The binder covers an extended stretch near the N-terminus of a leucine-rich repeat domain-containing protein from Triparma. This surface consists of a short, largely hydrophobic β-strand and the loops on either side of it.

Target sequence: MRQVTKVVFLLNITKFGDCACMYAVNLVVVDIPEGITIIGGASFAGCSSLKEIKFPKSLTSIGSNSFDFCSSLEKVDLLHTNVRVLDGRAFRECTSLREMKVPDSLQEFGTDVFYNCSKLVPSDIDKKDNEAVVAYLRSIQ

Starting binder, 66 residues: QKSSVLLVVQVGPDSDEILMAEAETVKDALKALQEKAEKLKSVSEKVKERLKRLRVDKNDEVYEVN

This is the structural model for those sequences.
Amino acid sequence: MRQVTKVVFLLNITKFGDCACMYAVNLVVVDIPEGITIIGGASFAGCSSLKEIKFPKSLTSIGSNSFDFCSSLEKVDLLHTNVRVLDGRAFRECTSLREMKVPDSLQEFGTDVFYNCSKLVPSDIDKKDNEAVVAYLRSIQ
Amino acid sequence: QKSSVLLVVQVGPDSDEILMAEAETVKDALKALQEKAEKLKSVSEKVKERLKRLRVDKNDEVYEVN
């Protein structure tokens, strides 16, 4: 368990490394700075108190498991980003996630991106079907 | 109850390698990051010099002096 409550990115960082904030259970808010293009695999995995995250326009890729078990995360807004890829299990077990906005650029998915996002879509939409989930999200945004 | 701040810096403009330091305050975390970077051959002199120019203002915000 890590005591981190604040993350500061220095000197025009362009990539946020794998596992960097893994299990930072006290991290509540993160602003990802402009210039970052890739959020690395598992970078916020297990951030169970993370409620708010802001994404830069420059973002193109969210790595595998990057928000795995972010059980307090309620909203994700990627609408104004250039994200093309949500890799495997990126939002798995985001059990409080009830609103997600996706950009037109999003076209590539790993497996189980939204597995157990029980509040994100109606029960008749298969949460294991990434394309069905994203089609639904686009229809209501 | 004890909280901390994590500072993160990319070692070089084309490197995926990330240097990190954690402490109870932004100021202490910056000092730790600067000391860690000085000890590492993998951190370029350009990055080391930029880190030395970083300061913390009264609002705990990091800025670079010229």
């Amino acid at each position: 368990m890590r005591q981190v409550t604040k993350v500061v990115f220095l000197l025009n960082i362009t990539k946020f490394g794998d596992c960097a904030c893994m299990y930072a259970v006290n991290l509540v808010v993160v602003d990802i700075p402009e210039g970052i293009t890739i959020i690395g695999g598992a970078s916020f995995a297990g951030c169970s108190s993370l409620k708010e995250i802001k994404f830069p326009k420059s973002l193109t890729s969210i790595g595998s498991n990057s928000f795995d078990f972010c059980s307090s995360l309620e909203k994700v807004d990627l609408l104004h980003t250039n994200v093309r890829v949500l890799d495997g299990r990126a939002f798995r077990e985001c059990t409080s996630l009830r609103e997600m906005k996706v950009p037109d650029s999003l076209q590539e998915f790993g497996t189980d991106v939204f597995y157990n996002c029980s509040k994100l879509v109606p029960s008749d939409i298969d949460k294991k079907d990434n394309e069905a989930v994203v089609a639904y999200l686009r229809s209501i945004q | 109850q004890k909280s901390s701040v994590l500072l993160v810096v990319q070692v070089g403009p084309d490197s995926d390698e990330i240097l990190m330091a954690e402490a109870e305050t932004v100021k202490d975390a910056l000092k730790a990051l600067q000391e860690k970077a000085e000890k590492l051959k993998s951190v370029s002199e350009k990055v080391k010099e930029r880190l030395k120019r970083l300061r913390v203002d009264k609002n705990d915000e990091v800025y670079e002096v010229n």

All structures and binding outcomes here are computational predictions, and none has been measured.

The binder's first strand pairs with the target's strand, K6 to L10, through backbone hydrogen bonds. Its second strand lies against the flanking loops, and its second helix meets target L11. Each design alters the parent sequence, meaning the best so far, which is initially the starting binder.

The first design combines V8→E and L54→P. Binder V8 makes backbone hydrogen bonds with target V8 and L10 and rests against F16, while binder L54 touches target L11. The result is a large predicted loss, with no reliable bound arrangement. Burying a charge could be responsible, as could placing proline, which lacks a backbone NH, in a strand.

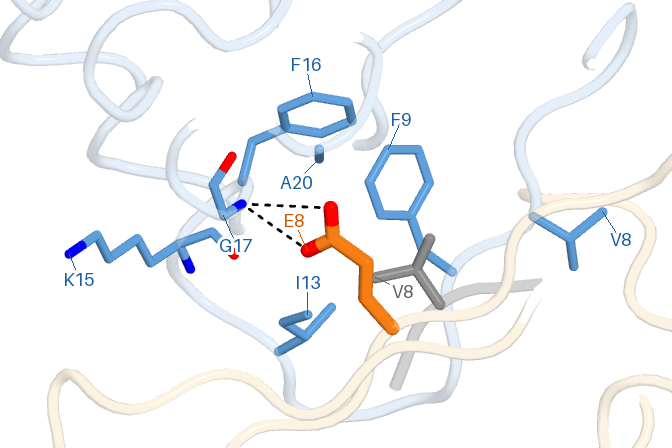
V8→E near target V8, F9 and F16, with the old side chain gray, the new one orange and target residues blue. Throughout, dashed lines are the polar contacts of just the one model drawn; only those that persist from model to model count as bonds in the text.

Next, V8→E is paired with Q10→T. Binder Q10, further along the pairing strand, touches target I13 and hydrogen-bonds to T14. This design is expected to be a much weaker binder, and its placement is again uncertain. The shared glutamate is the natural suspect, although neither design tests it alone.

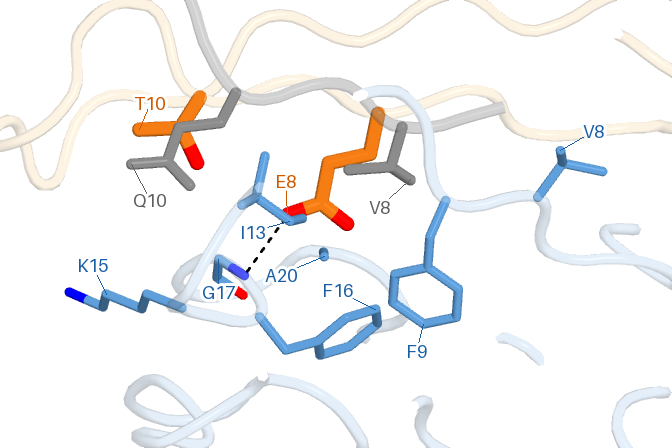
V8→E and Q10→T near target F9, I13, K15 and F16.

R50→F and E64→L replace two charged binder residues with hydrophobic ones. R50, in the second helix, lies against target L11, which E64, in the fourth strand, only grazes. A large predicted loss follows. With no dependable model of the complex, there are no contacts to explain it.

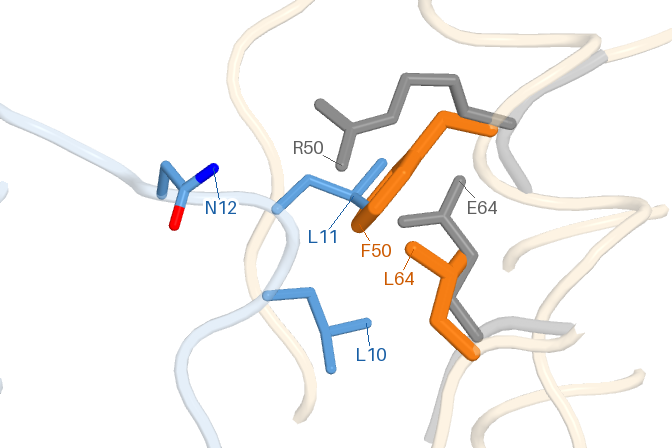
R50→F and E64→L overlaid on the parent's pose, beside target L10, L11 and N12.

S3→Y alters the loop before the binder's first strand, where serine touches target T5. This brings a large predicted gain. Tyrosine keeps T5 and also reaches target N26, so the ring probably covers surface that serine is too small to span. Elsewhere, binder V8 picks up target V7 and F9, and binder L54 picks up target L10. The parent sequence now carries Y3.

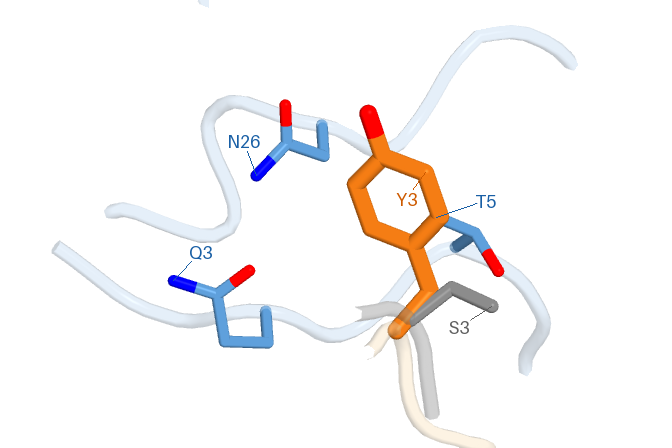
S3→Y beside target Q3, T5 and N26.

In the binder's second strand, I18→F replaces a residue that touches target G17 in the parent. The design is expected to be a much weaker binder. Phenylalanine contacts target I13, K15, F16 and G17, but binder V8 loses target V7 and F16, among other shifts. The ring may make its contacts at the expense of the central strand's fit.

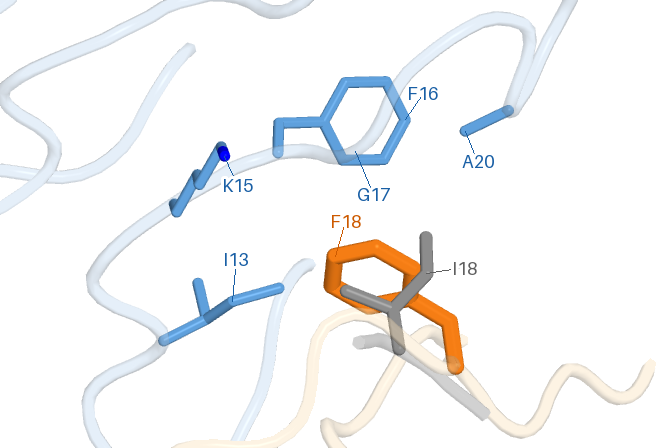
I18→F beside target I13, K15, F16 and G17.

L6→V shortens a binder residue that touches target V4 and forms backbone hydrogen bonds with K6 and V8. The predicted loss is large. Valine only skims the target strand, without those bonds, and binder Y3 loses target N26. Although valine generally suits strands, leucine's reach seems necessary to keep this segment seated.

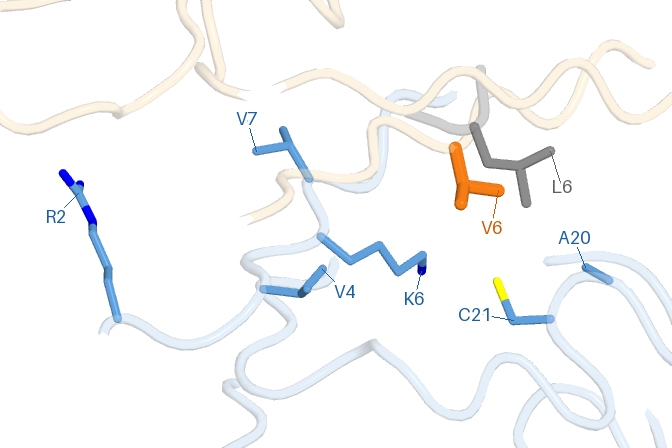
L6→V near target V4, K6 and V7.

Q10→I replaces the binder glutamine that touches target I13 and hydrogen-bonds to T14. This design is expected to be a weaker binder. Isoleucine still meets I13, but the bonds to T14 disappear. A hydrocarbon side chain cannot replace an amide's hydrogen bonds, which probably accounts for the cost.

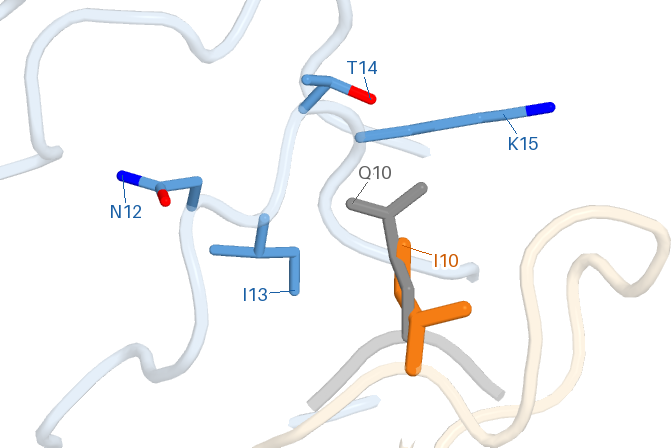
Q10→I beside target I13 and T14.

Another design combines I18→N and L40→K. Binder I18 rests on target G17, while L40 sits in a loop with no persistent target contact. Together they give a large predicted gain. Asparagine hydrogen-bonds to the backbone of target K15 and G17, suggesting that this loop suits a short polar partner. K40 makes no lasting contact either, but it might help the binder's own surface, so the credit cannot be divided. Both changes enter the parent sequence.

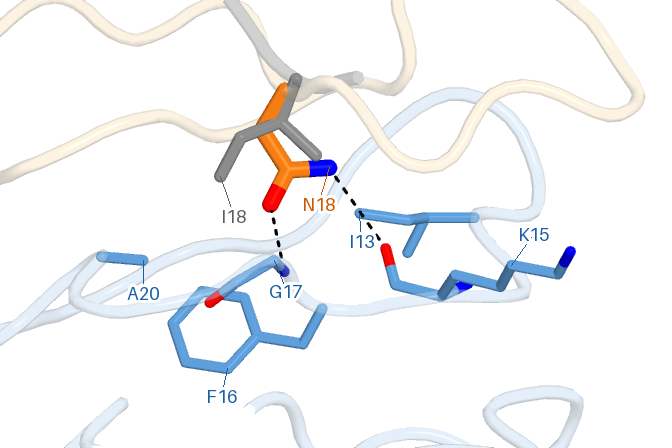
I18→N beside target K15, F16 and G17.

L6→G and V9→A trim the binder's pairing strand. L6 now touches target M1, V4 and V7 besides making its backbone bonds, and V9 touches target L10 and L11. The outcome is a large predicted loss, and the binder cannot be placed with confidence. Lost hydrophobic packing and glycine's flexibility may both undermine the pairing.

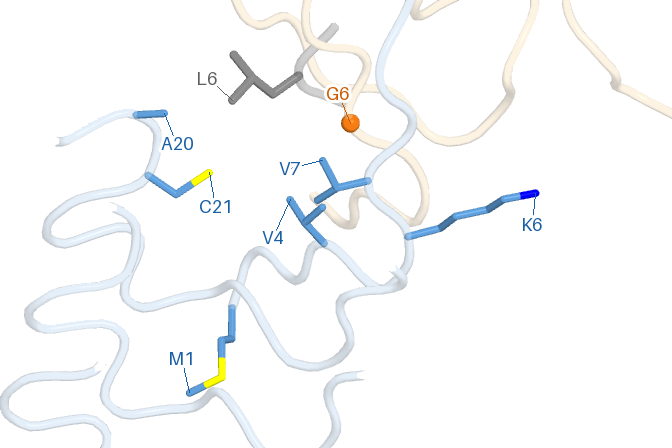
L6→G near target M1, V4 and V7.

N18→Q comes together with R50→E. Binder N18 bonds to the backbone of target K15 and G17, and R50 now hydrogen-bonds to target N12 and the L11 backbone while lying against L11. A weaker binder is expected. Glutamine keeps the bond to G17 but not K15, and glutamate retains only the packing on L11. Lost hydrogen bonds at either site could explain the result.

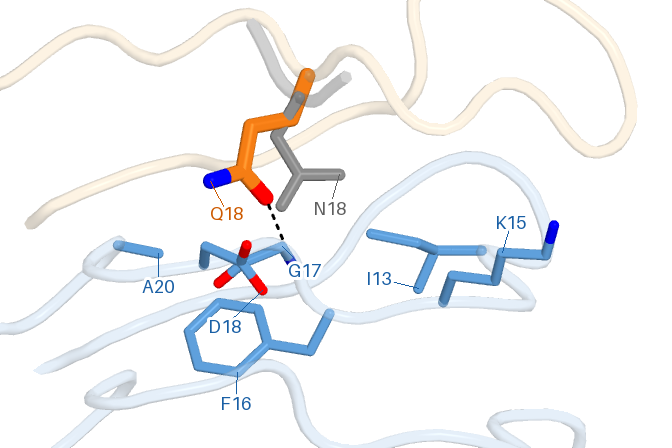
N18→Q beside target K15, F16 and G17.

L33→R alters the binder's first helix, where leucine only brushes target L10. A large loss is predicted, with no trustworthy bound structure. So marginal a contact does not explain this, though arginine might disturb the binder's own packing.

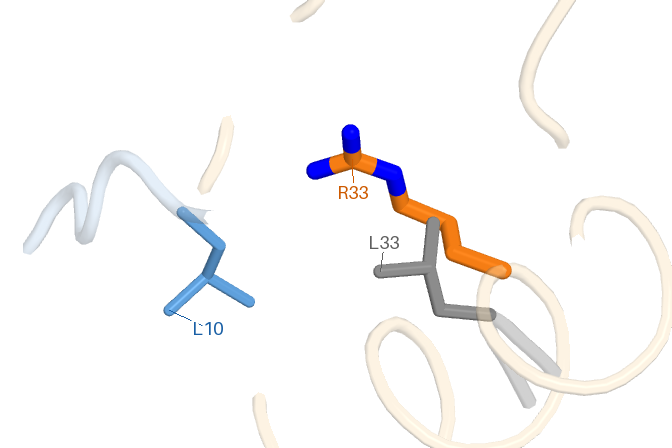
L33→R overlaid on the parent's pose, near target L10.

V8→F enlarges the binder residue that sits against target F9 and F16. The design is expected to be a much weaker binder. Phenylalanine preserves those contacts and the backbone bonds and adds target V7, A20 and C21. However, binder L6 loses V7 and binder M20 loses A20, so the ring appears to displace its neighbours.

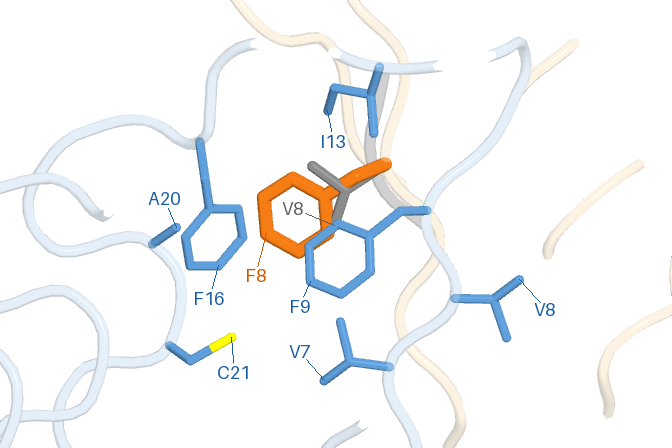
V8→F among target V7, F9, F16, A20 and C21.

N18→L and E22→I both lie in the binder's second strand, where N18 bonds to target K15 and G17 and E22 touches target V4. The pair gives a predicted loss. I22 still touches V4, while L18 rests on target F16 and G17 without hydrogen bonds. Binder S4 also loses bonds to the target backbone. The missing polar contacts are a plausible cause, but neither change is isolated.

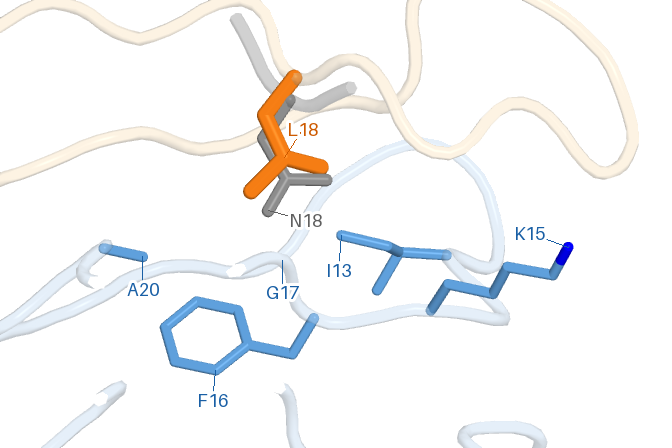
N18→L beside target K15, F16 and G17.

S4→K is combined with N18→V. Binder S4 hydrogen-bonds to the target backbone from Q3 to T5, as N18 does at K15 and G17. Here the predicted loss is large. Lysine keeps the backbone pairing but lacks serine's additional bonds to Q3 and V4, and valine hardly reaches its loop. Both sites may prefer small polar side chains, though their shares of the loss are unknown.

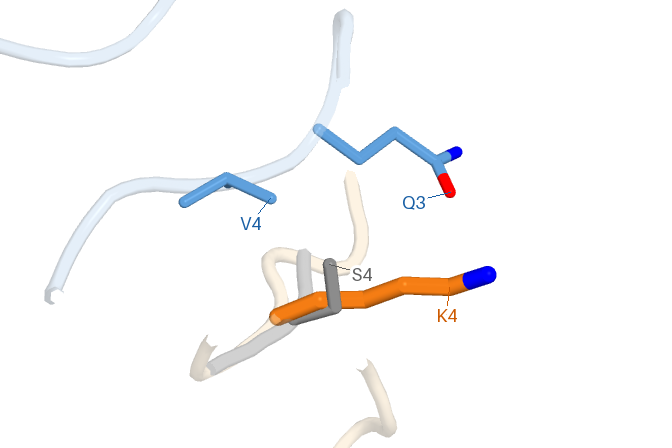
S4→K beside target Q3 and V4.

Y3→F removes the hydroxyl from the binder ring that touches target T5 and N26. Predicted binding is essentially unchanged. Phenylalanine keeps both contacts, which suggests that the ring matters more than the hydroxyl. The parent sequence retains tyrosine.

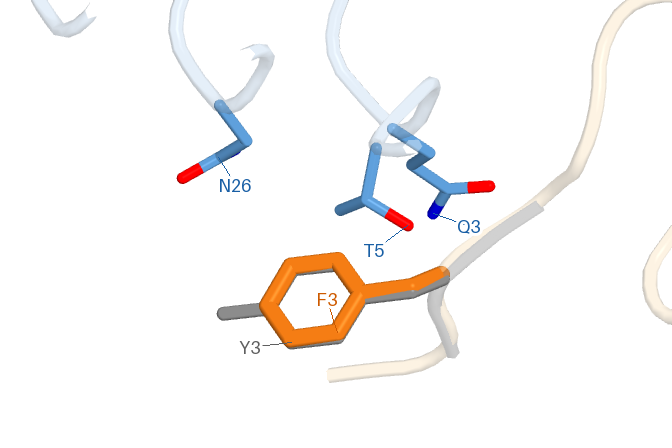
Y3→F beside target Q3, T5 and N26.

R50→I replaces the binder arginine that lies against target L11 and bonds to its backbone and to N12. This is expected to make a weaker binder. Isoleucine preserves the packing but neither bond. As with glutamate, touching L11 seems insufficient without arginine's long reach and hydrogen-bond donors.

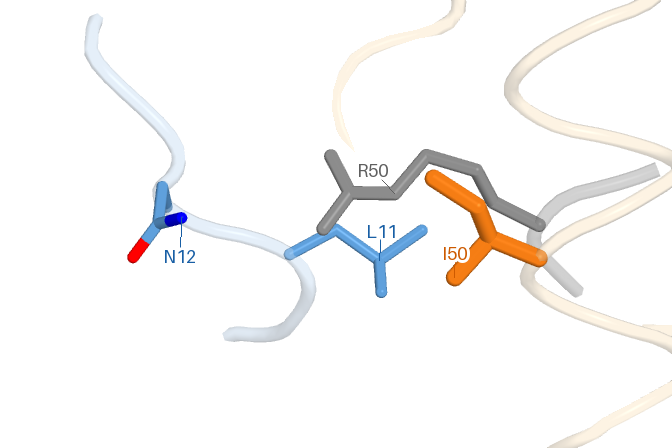
R50→I beside target L11 and N12.

The best design overall carries S3→Y, I18→N and L40→K. It is expected to be a much stronger binder than the starting sequence, and its interface is modelled with confidence.

Final binder: QKYSVLLVVQVGPDSDENLMAEAETVKDALKALQEKAEKKKSVSEKVKERLKRLRVDKNDEVYEVN

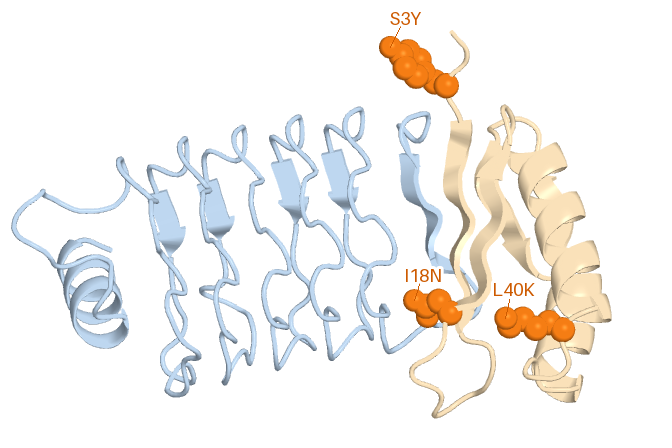
The final complex, with the target pale blue, the binder pale orange and the side chains changed from the start as orange spheres.

The predictions favor a binder that pairs its first strand with the target's and supports that pairing with well-sized hydrophobic side chains: leucine at binder position 6 and valine at 8, alongside L7 and V9. Around this core they favor an aromatic ring at position 3 and hydrogen-bonding partners for the target's loops, namely glutamine at 10, arginine at 50 and, judging from combined changes, serine at 4 and asparagine at 18. They disfavor shrinking position 6, placing phenylalanine at 8 or 18, introducing arginine at 33 or probably glutamate at 8, and trading the loop hydrogen bonds for hydrophobic contact alone.